Side-chain preferences of a nanobody modelled against a sulfite oxidase

A helical glutamine stands out at the binding site on sulfite oxidase from Candidatus Kryptonia, where several residues of the starting nanobody converge on it. All structures and changes in binding described here are computed, and none has been measured.

Target sequence: MPFFIVQHRHESNNCPAKNPELGQMLLKHLASAKDYKIEIKSEGVVDGSHRLFLFVESESRENVENFMKPFSQFGEVEILSASLCESVVERGGC

Starting nanobody: QVQLVESGGGLVQAGGSLRLSCAASGRISDRAIFGWFRQAPGKEREFVAVVFTLTGFTDYAHSVKGRFTISRDNAKNTVYLQMNSLKPEDTAVYYCAVVNDIFHYDKFDYWGQGTQVTVSS

The two are predicted to dock like this:
């Protein structure tokens, strides 16, 4: 299954976590990943820098784009096609 | 600088439908976020629905999901709440609210005066 590394970044004063309704809505959205045919393998926010990283599997980039759309309200979203380290080693190249 | 005016409330039988409108005036950011909230007598105000103006994303409180639909008309700066399959527990004053400053997402900055919805059994 295709693998993606996703970054969302926003300015510190644009942080939706400061708004209780928006913060809870975004957490609920992350929990709904399977409804978008997304499996989140790992996620986290870099302390102090307002950057969210997701490591996800999905059949298509379009599913990842649709899933990440609400985060585009608050800042940039970058979606990178990626491979697990095992896969890179097995095929002999990046 | 933003004013919100709700309309479309009224008395309706259980199982019926109403469409609320929220007319926004003033300078509305293309990144604004509009929400509907409601407050029944003796209860705290609760979230109902939200729409993001930039992305079109919507979300709903669990209690109204599948029955209520939020939408918006960019040309008229108007946000709607279509309420179907109304129940007596939907009886409340409904408020439109907006986060209009993209640098201050910490609260809904502007609120309408509210419109009464009463659902009789």
């Amino acid at each position: 299954m295709p693998f993606f590394i996703v970054q969302h970044r926003h300015e510190s004063n644009n942080c939706p976590a400061k708004n209780p309704e928006l913060g809870q809505m975004l957490l609920k959205h992350l929990a709904s990943a399977k409804d978008y045919k997304i499996e989140i393998k790992s996620e986290g926010v870099v302390d102090g820098s307002h950057r969210l990283f997701l490591f996800v599997e999905s059949e298509s980039r379009e599913n990842v784009e649709n899933f990440m759309k609400p985060f585009s309200q608050f800042g940039e979203v970058e979606i990178l096609s990626a491979s697990l380290c095992e896969s890179v080693v097995e095929r002999g190249g990046c | 600088q933003v004013q919100l005016v709700e309309s479309g409330g009224g008395l309706v039988q259980a199982g019926g439908s109403l469409r609320l409108s929220c007319a926004a005036s003033g300078r509305i950011s293309d990144r604004a976020i509009f929400g509907w909230f409601r407050q029944a007598p003796g209860k705290e105000r609760e979230f109902v629905a939200v729409v993001f103006t930039l992305t079109g994303f919507t979300d709903y409180a669990h209690s109204v999901k599948g029955r209520f639909t939020i939408s918006r008309d960019n040309a008229k700066n108007t946000v709607y709440l279509q309420m179907n399959s109304l129940k007596p527990e939907d009886t409340a004053v409904y408020y439109c609210a907006v986060v209009n400053d993209i640098f201050h997402y910490d609260k809904f900055d502007y609120w309408g005066q509210g419109t009464q919805v009463t659902v009789s059994s």

Numbering is sequential along each chain rather than by an antibody scheme. The glutamine, target Q73, adjoins a hydrophobic patch of L22, M25, P70 and F74, covered mainly by the binder's CDR1 and CDR2. CDR3 reaches the target's loop residues N13, N14 and N19. Each variant is built on and compared with the working design, the best so far.

In the presence of R31Y and L54G, predicted binding appears greatly diminished. Binder R31 in CDR1 and L54 in CDR2 both make backbone hydrogen bonds to target Q73, and L54 also packs against it. Glycine removes that side chain and may loosen the loop, but the variant has no reliable pose in which to check this.

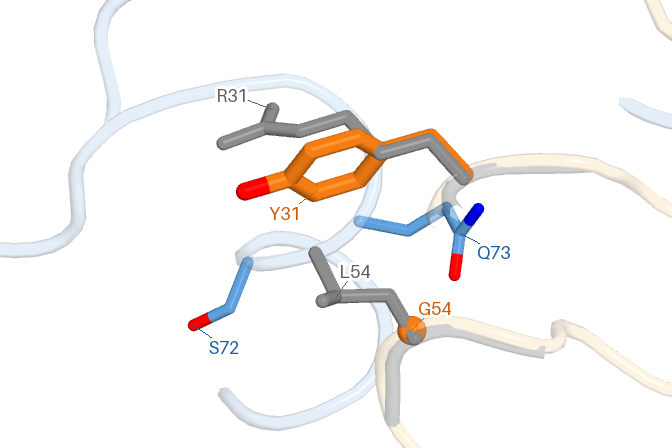
R31Y and L54G laid onto the earlier pose near target S72 and Q73, with old side chains gray, new ones orange and target residues blue. In every panel, a dashed line is a polar contact in that particular model; some don't hold up in repeat predictions, and the text doesn't count them.

The variant with L54R and D106G shows a loss in predicted affinity. A long cation replaces the leucine beside target Q73, and CDR3 gives up the aspartate lying against target K18. The placement is uncertain, and either change could be responsible.

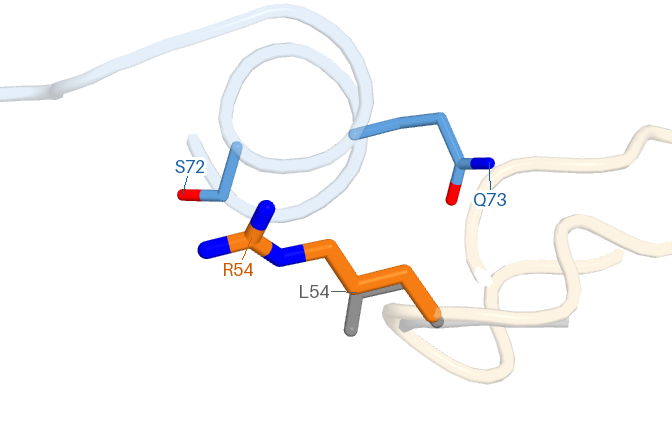
L54R beside target S72 and Q73.

In this binder, L54E with F103Y sharply reduces predicted binding. The pair puts an acid beside target Q73 and adds a hydroxyl to the CDR3 ring that rests on target N13. No dependable complex emerges to show which is at fault.

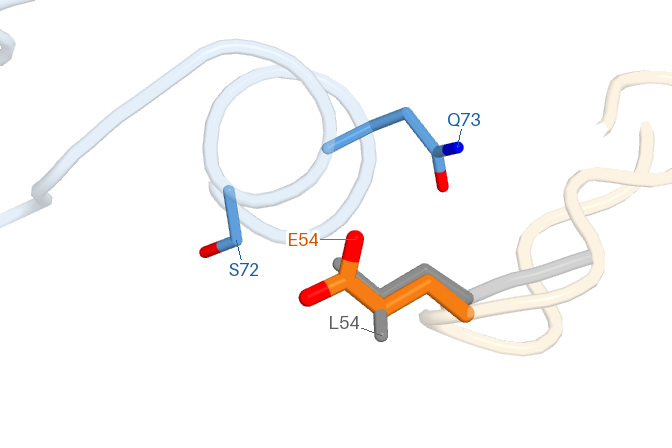
L54E with target S72 and Q73.

The D59E, V99A and Y105D mutant should bind far less avidly than the working design, and its pose is unresolved. Binder D59 forms a salt bridge with target K28, while V99 only grazes target N19. Y105 packs against target N14 and F74, which a short, charged aspartate is unlikely to manage.

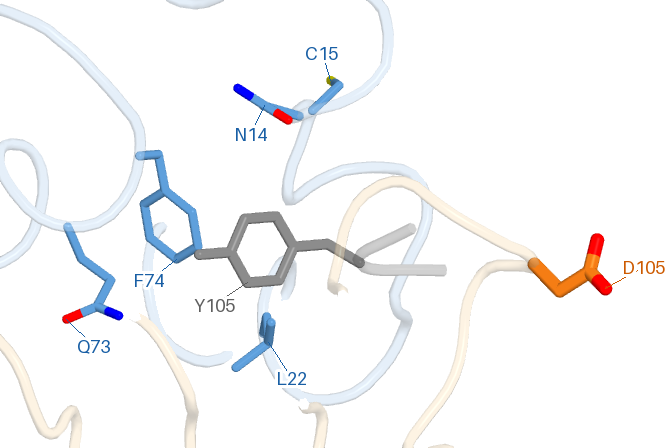
Y105D laid onto the earlier pose among target N14, C15, L22, Q73 and F74.

For L54F, V99K and I102V, the model expects binding to fall steeply. A ring replaces the leucine at target Q73, and the other mutations alter marginal CDR3 contacts. The lysine may put charge into a confined space, although no trustworthy pose supports this.

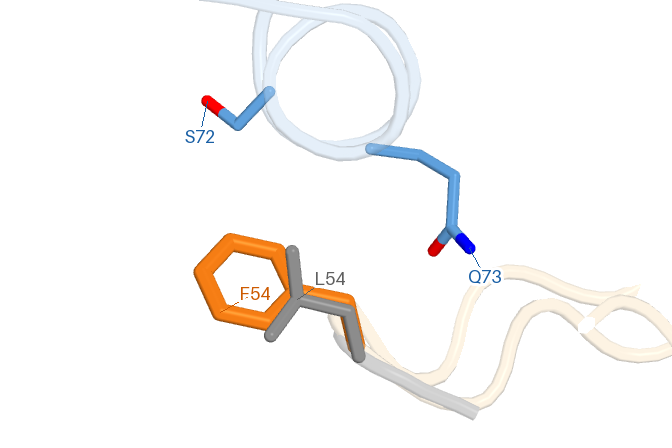
L54F near target S72 and Q73.

Under F52H and F57L, the interface is predicted to become much weaker, with no settled binding mode. In CDR2, F52 covers target L22, M25, P70, Q73 and F74, and F57 meets M25, H29 and P70. Polar histidine plausibly suits this greasy surface poorly, and leucine offers less area than a ring.

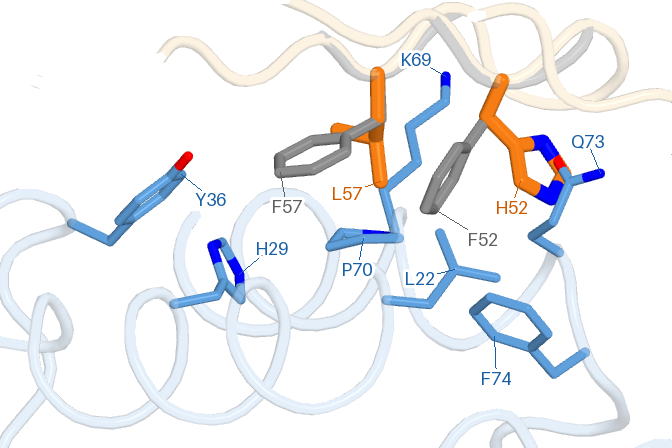
F52H and F57L laid onto the earlier pose by target L22, H29, P70, Q73 and F74.

With F52S and I102R, predicted binding appears severely diminished. The model cannot place this variant with certainty, but serine would leave the hydrophobic patch largely uncovered. Arginine also adds bulk and charge near target N13 and N14.

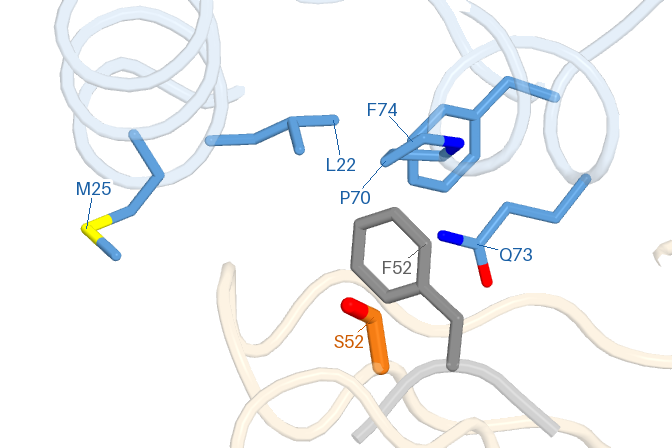
F52S facing target L22, M25, P70, Q73 and F74.

The variant with L54K and F103N shows a gain in predicted affinity and becomes the working design. K54 keeps the backbone hydrogen bond and packing at target Q73, presumably using its aliphatic stem as leucine did. N103 gives up the contact with target N13, while binder Y105 newly reaches target L22. These small shifts do not clearly explain the gain.

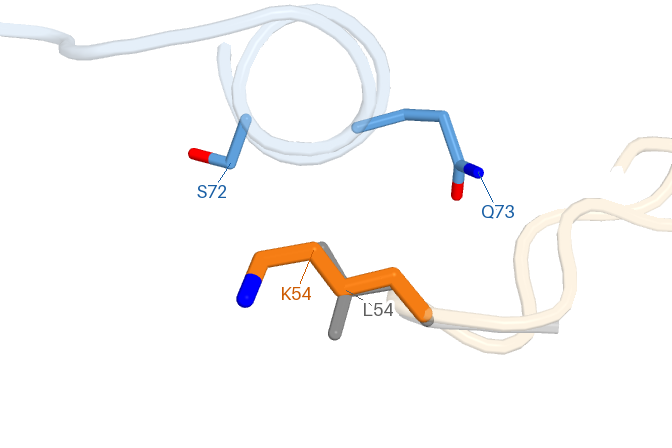
L54K alongside target S72 and Q73.

In this binder, D101V with D106P reduces predicted binding. Position 101 makes no lasting target contact either way, and P106 only brushes target K18 and N19. Binder Y105 loses its packing on target N14 and its backbone bond to N19, and binder D59 leaves target M25. Proline may distort CDR3 around the neighbouring tyrosine.

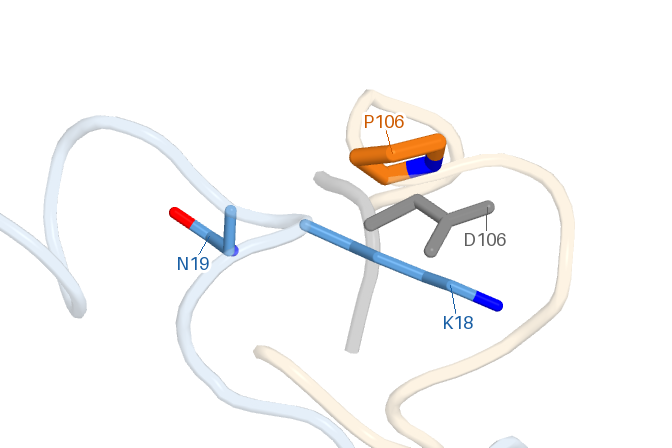
D106P next to target K18 and N19.

The F52V and F57V mutant should bind much less avidly than the working design. Valine is hydrophobic but short, and two of them probably cannot span target M25 and P70 as the rings do. No reliable pose is available to confirm this.

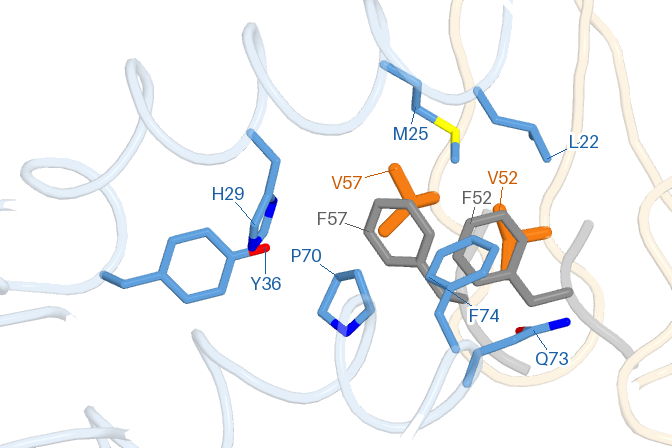
F52V and F57V opposite target M25, H29, P70, Q73 and F74.

For F52S, Y105S and F108W, the model expects binding to fall markedly and finds no convincing pose. The serines remove two rings that pack against target F74, a likely cost. The effect of enlarging F108, which skims target N19 and E21, cannot be separated from it.

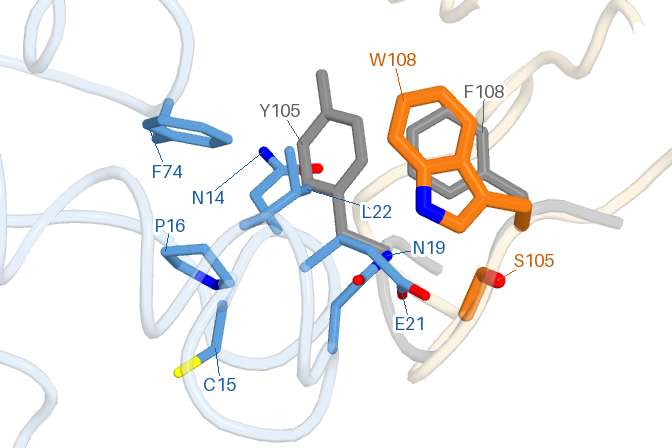
Y105S and F108W laid onto the earlier pose near target N14, N19, E21, L22 and F74.

Under F52L, H104D and F108W, the interface is predicted to become stronger, and all three are carried forward. L52 retains the contacts with target M25, P70, Q73 and F74, so this position need not be aromatic. In CDR3, D104 forms a backbone-to-backbone hydrogen bond with target N13, and W108 bonds to target E21, presumably through the indole NH that phenylalanine lacks. Binder F47 also gains packing on E21. These additions may outweigh the loss of binder V50's contact with target M25 and T55's packing on target S72 and backbone bond to Q73.

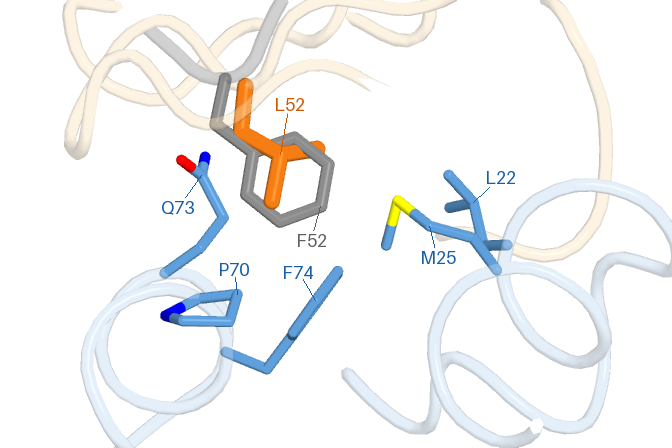
F52L among target L22, M25, P70, Q73 and F74.

In the presence of F57L and Y105K, predicted binding appears greatly diminished. L57 still meets target M25, H29 and P70, but K105 abandons N14, F74 and the bond to N19, merely grazing the like-charged K18. Binder I102 moves onto target N14 and F74, yet K54 loses its hydrogen bonds to target Q73 and the S72 backbone. Removing the tyrosine seems the likelier cause.

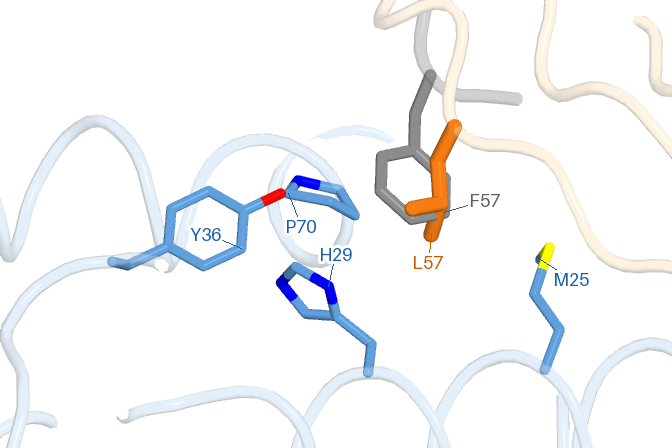
F57L with target M25, H29, Y36 and P70.

The variant with K54Q and D59K shows a large loss in predicted affinity, and its pose is uncertain. Glutamine shortens the side chain at target S72 and Q73. Lysine at 59 would turn the salt bridge with target K28 into a repulsion.

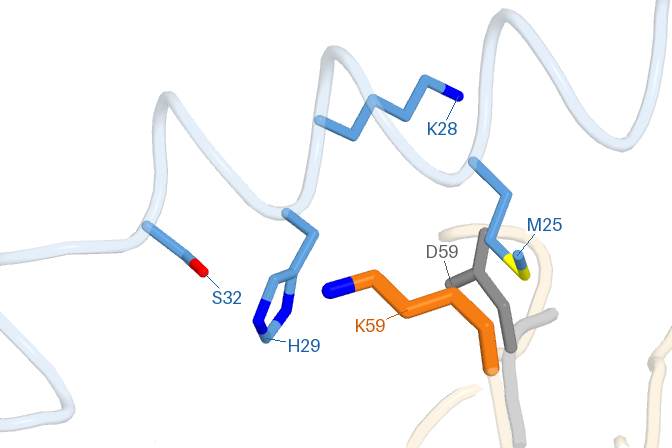
D59K near target M25, K28, H29 and S32.

In this binder, L52S, T53N and F57N together strongly reduce predicted binding. T53 has only a glancing contact with target Q73, but the other mutations put small polar groups over M25 and P70. Lost hydrophobic burial is a reasonable inference, though the complex is unresolved.

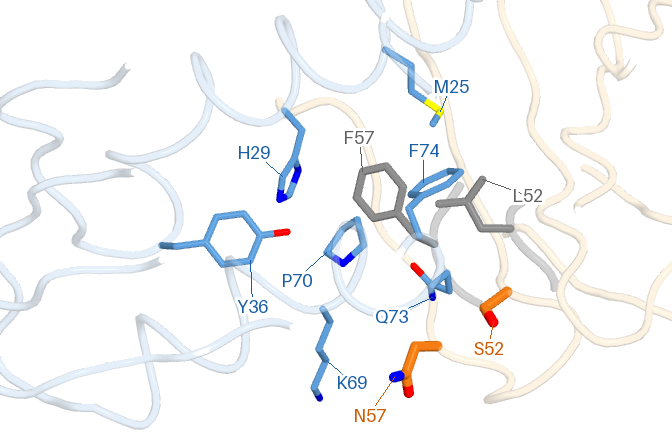
L52S and F57N facing target M25, H29, P70, Q73 and F74.

The D59S and I102V mutant should bind about as avidly as the working design, which is retained. S59 keeps the packing on target M25 without the K28 salt bridge, and V102 loses the backbone bond to target N14. Neither interaction seems essential, suggesting that D59K, if it contributed to the preceding loss, did more than remove a salt bridge.

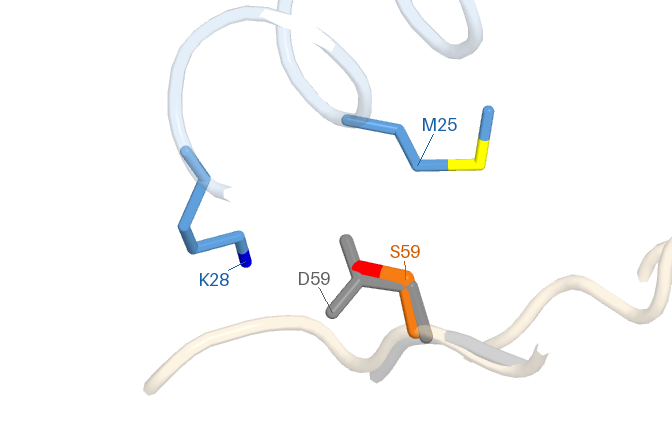
D59S beside target M25 and K28.

For I33F and I102V, the model expects binding to fall sharply. In CDR1, I33 fits against target L22, Q73 and F74, whereas F33 keeps L22 and turns toward N19. V102 has no persistent contact, binder L52 leaves target P70, and K54 loses its bond to target S72, although binder A32 and T55 gain backbone bonds to Q73. Since I102V was tolerated alongside D59S, the bulky ring is the likelier cause.

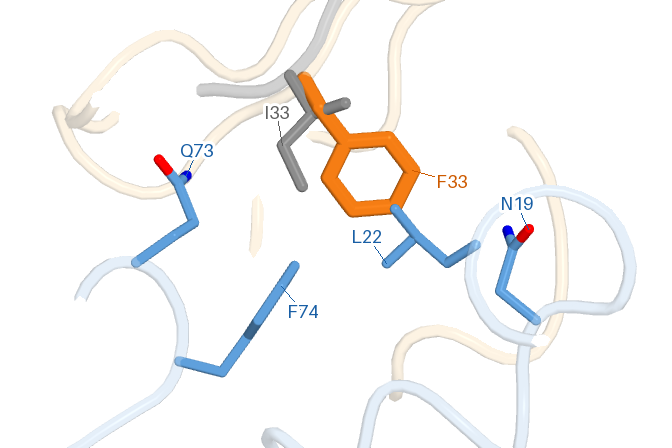
I33F among target N19, L22, Q73 and F74.

Under T55V and D106S, the interface is predicted to become stronger, and both join the working design. In CDR2, V55 keeps the packing on target K69 and Q73 and recovers the S72 contact and the backbone bond to Q73. A methyl in place of the hydroxyl may sit better against the aliphatic parts of these residues. S106 still packs against target K18, so no acid appears necessary there. Neither mutation is tested alone.

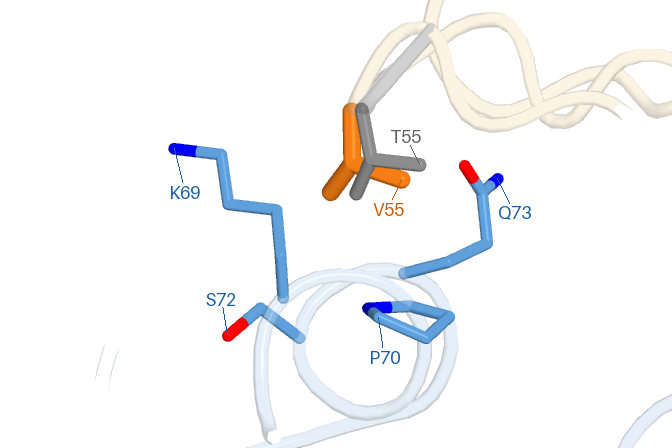
T55V with target K69, P70, S72 and Q73.

With V50F, K54W and S106A, predicted binding appears greatly diminished. F50 adds packing on target E21, L22 and M25, and A106 stays against K18. W54 reaches target F74 and the K69 backbone but gives up the bonds to S72 and Q73. Binder I33 and L52 both lose Q73, while R31 trades its backbone bond to it for packing and a different hydrogen bond. The two large rings may push the loops out of register despite their added contacts.

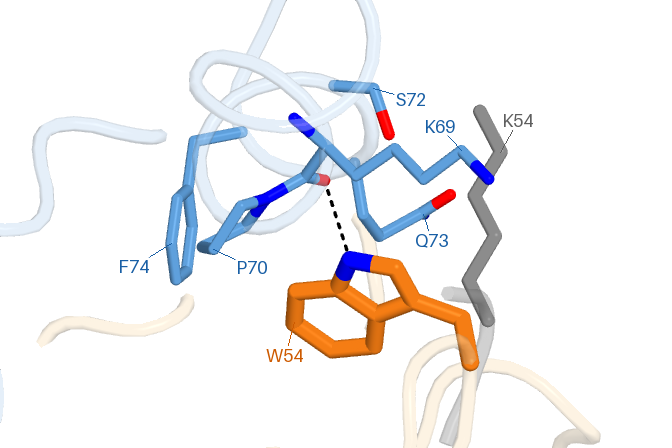
K54W near target K69, P70, S72, Q73 and F74.

The best design overall carries F52L, L54K, T55V, F103N, H104D, D106S and F108W. It is predicted to bind far better than the starting nanobody, with a confidently modelled interface.

Final nanobody: QVQLVESGGGLVQAGGSLRLSCAASGRISDRAIFGWFRQAPGKEREFVAVVLTKVGFTDYAHSVKGRFTISRDNAKNTVYLQMNSLKPEDTAVYYCAVVNDINDYSKWDYWGQGTQVTVSS

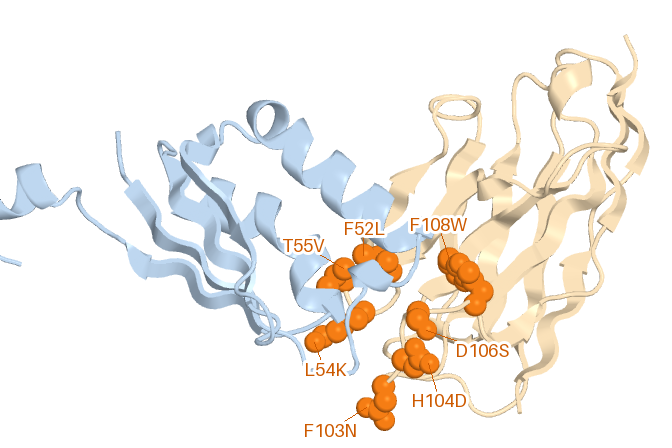
The final complex, with the target pale blue, the binder pale orange and side chains that differ from the start as orange spheres.

The predictions favor hydrophobic cover over target L22, M25, P70 and F74, supplied by isoleucine at binder position 33, leucine or phenylalanine at 52, phenylalanine at 57 and tyrosine at 105. They also favor backbone hydrogen bonds to target Q73 from positions 31, 54 and 55, with lysine at 54 and valine at 55. At the edge, tryptophan at 108 suits target E21, and serine is tolerated at 59 and 106. Because mutations were always combined, these preferences are inferences. The changes to avoid are small or polar residues at 52 and 57, loss of the tyrosine at 105, large rings at 33, 50 or 54, proline at 106, and a positive charge facing target K28.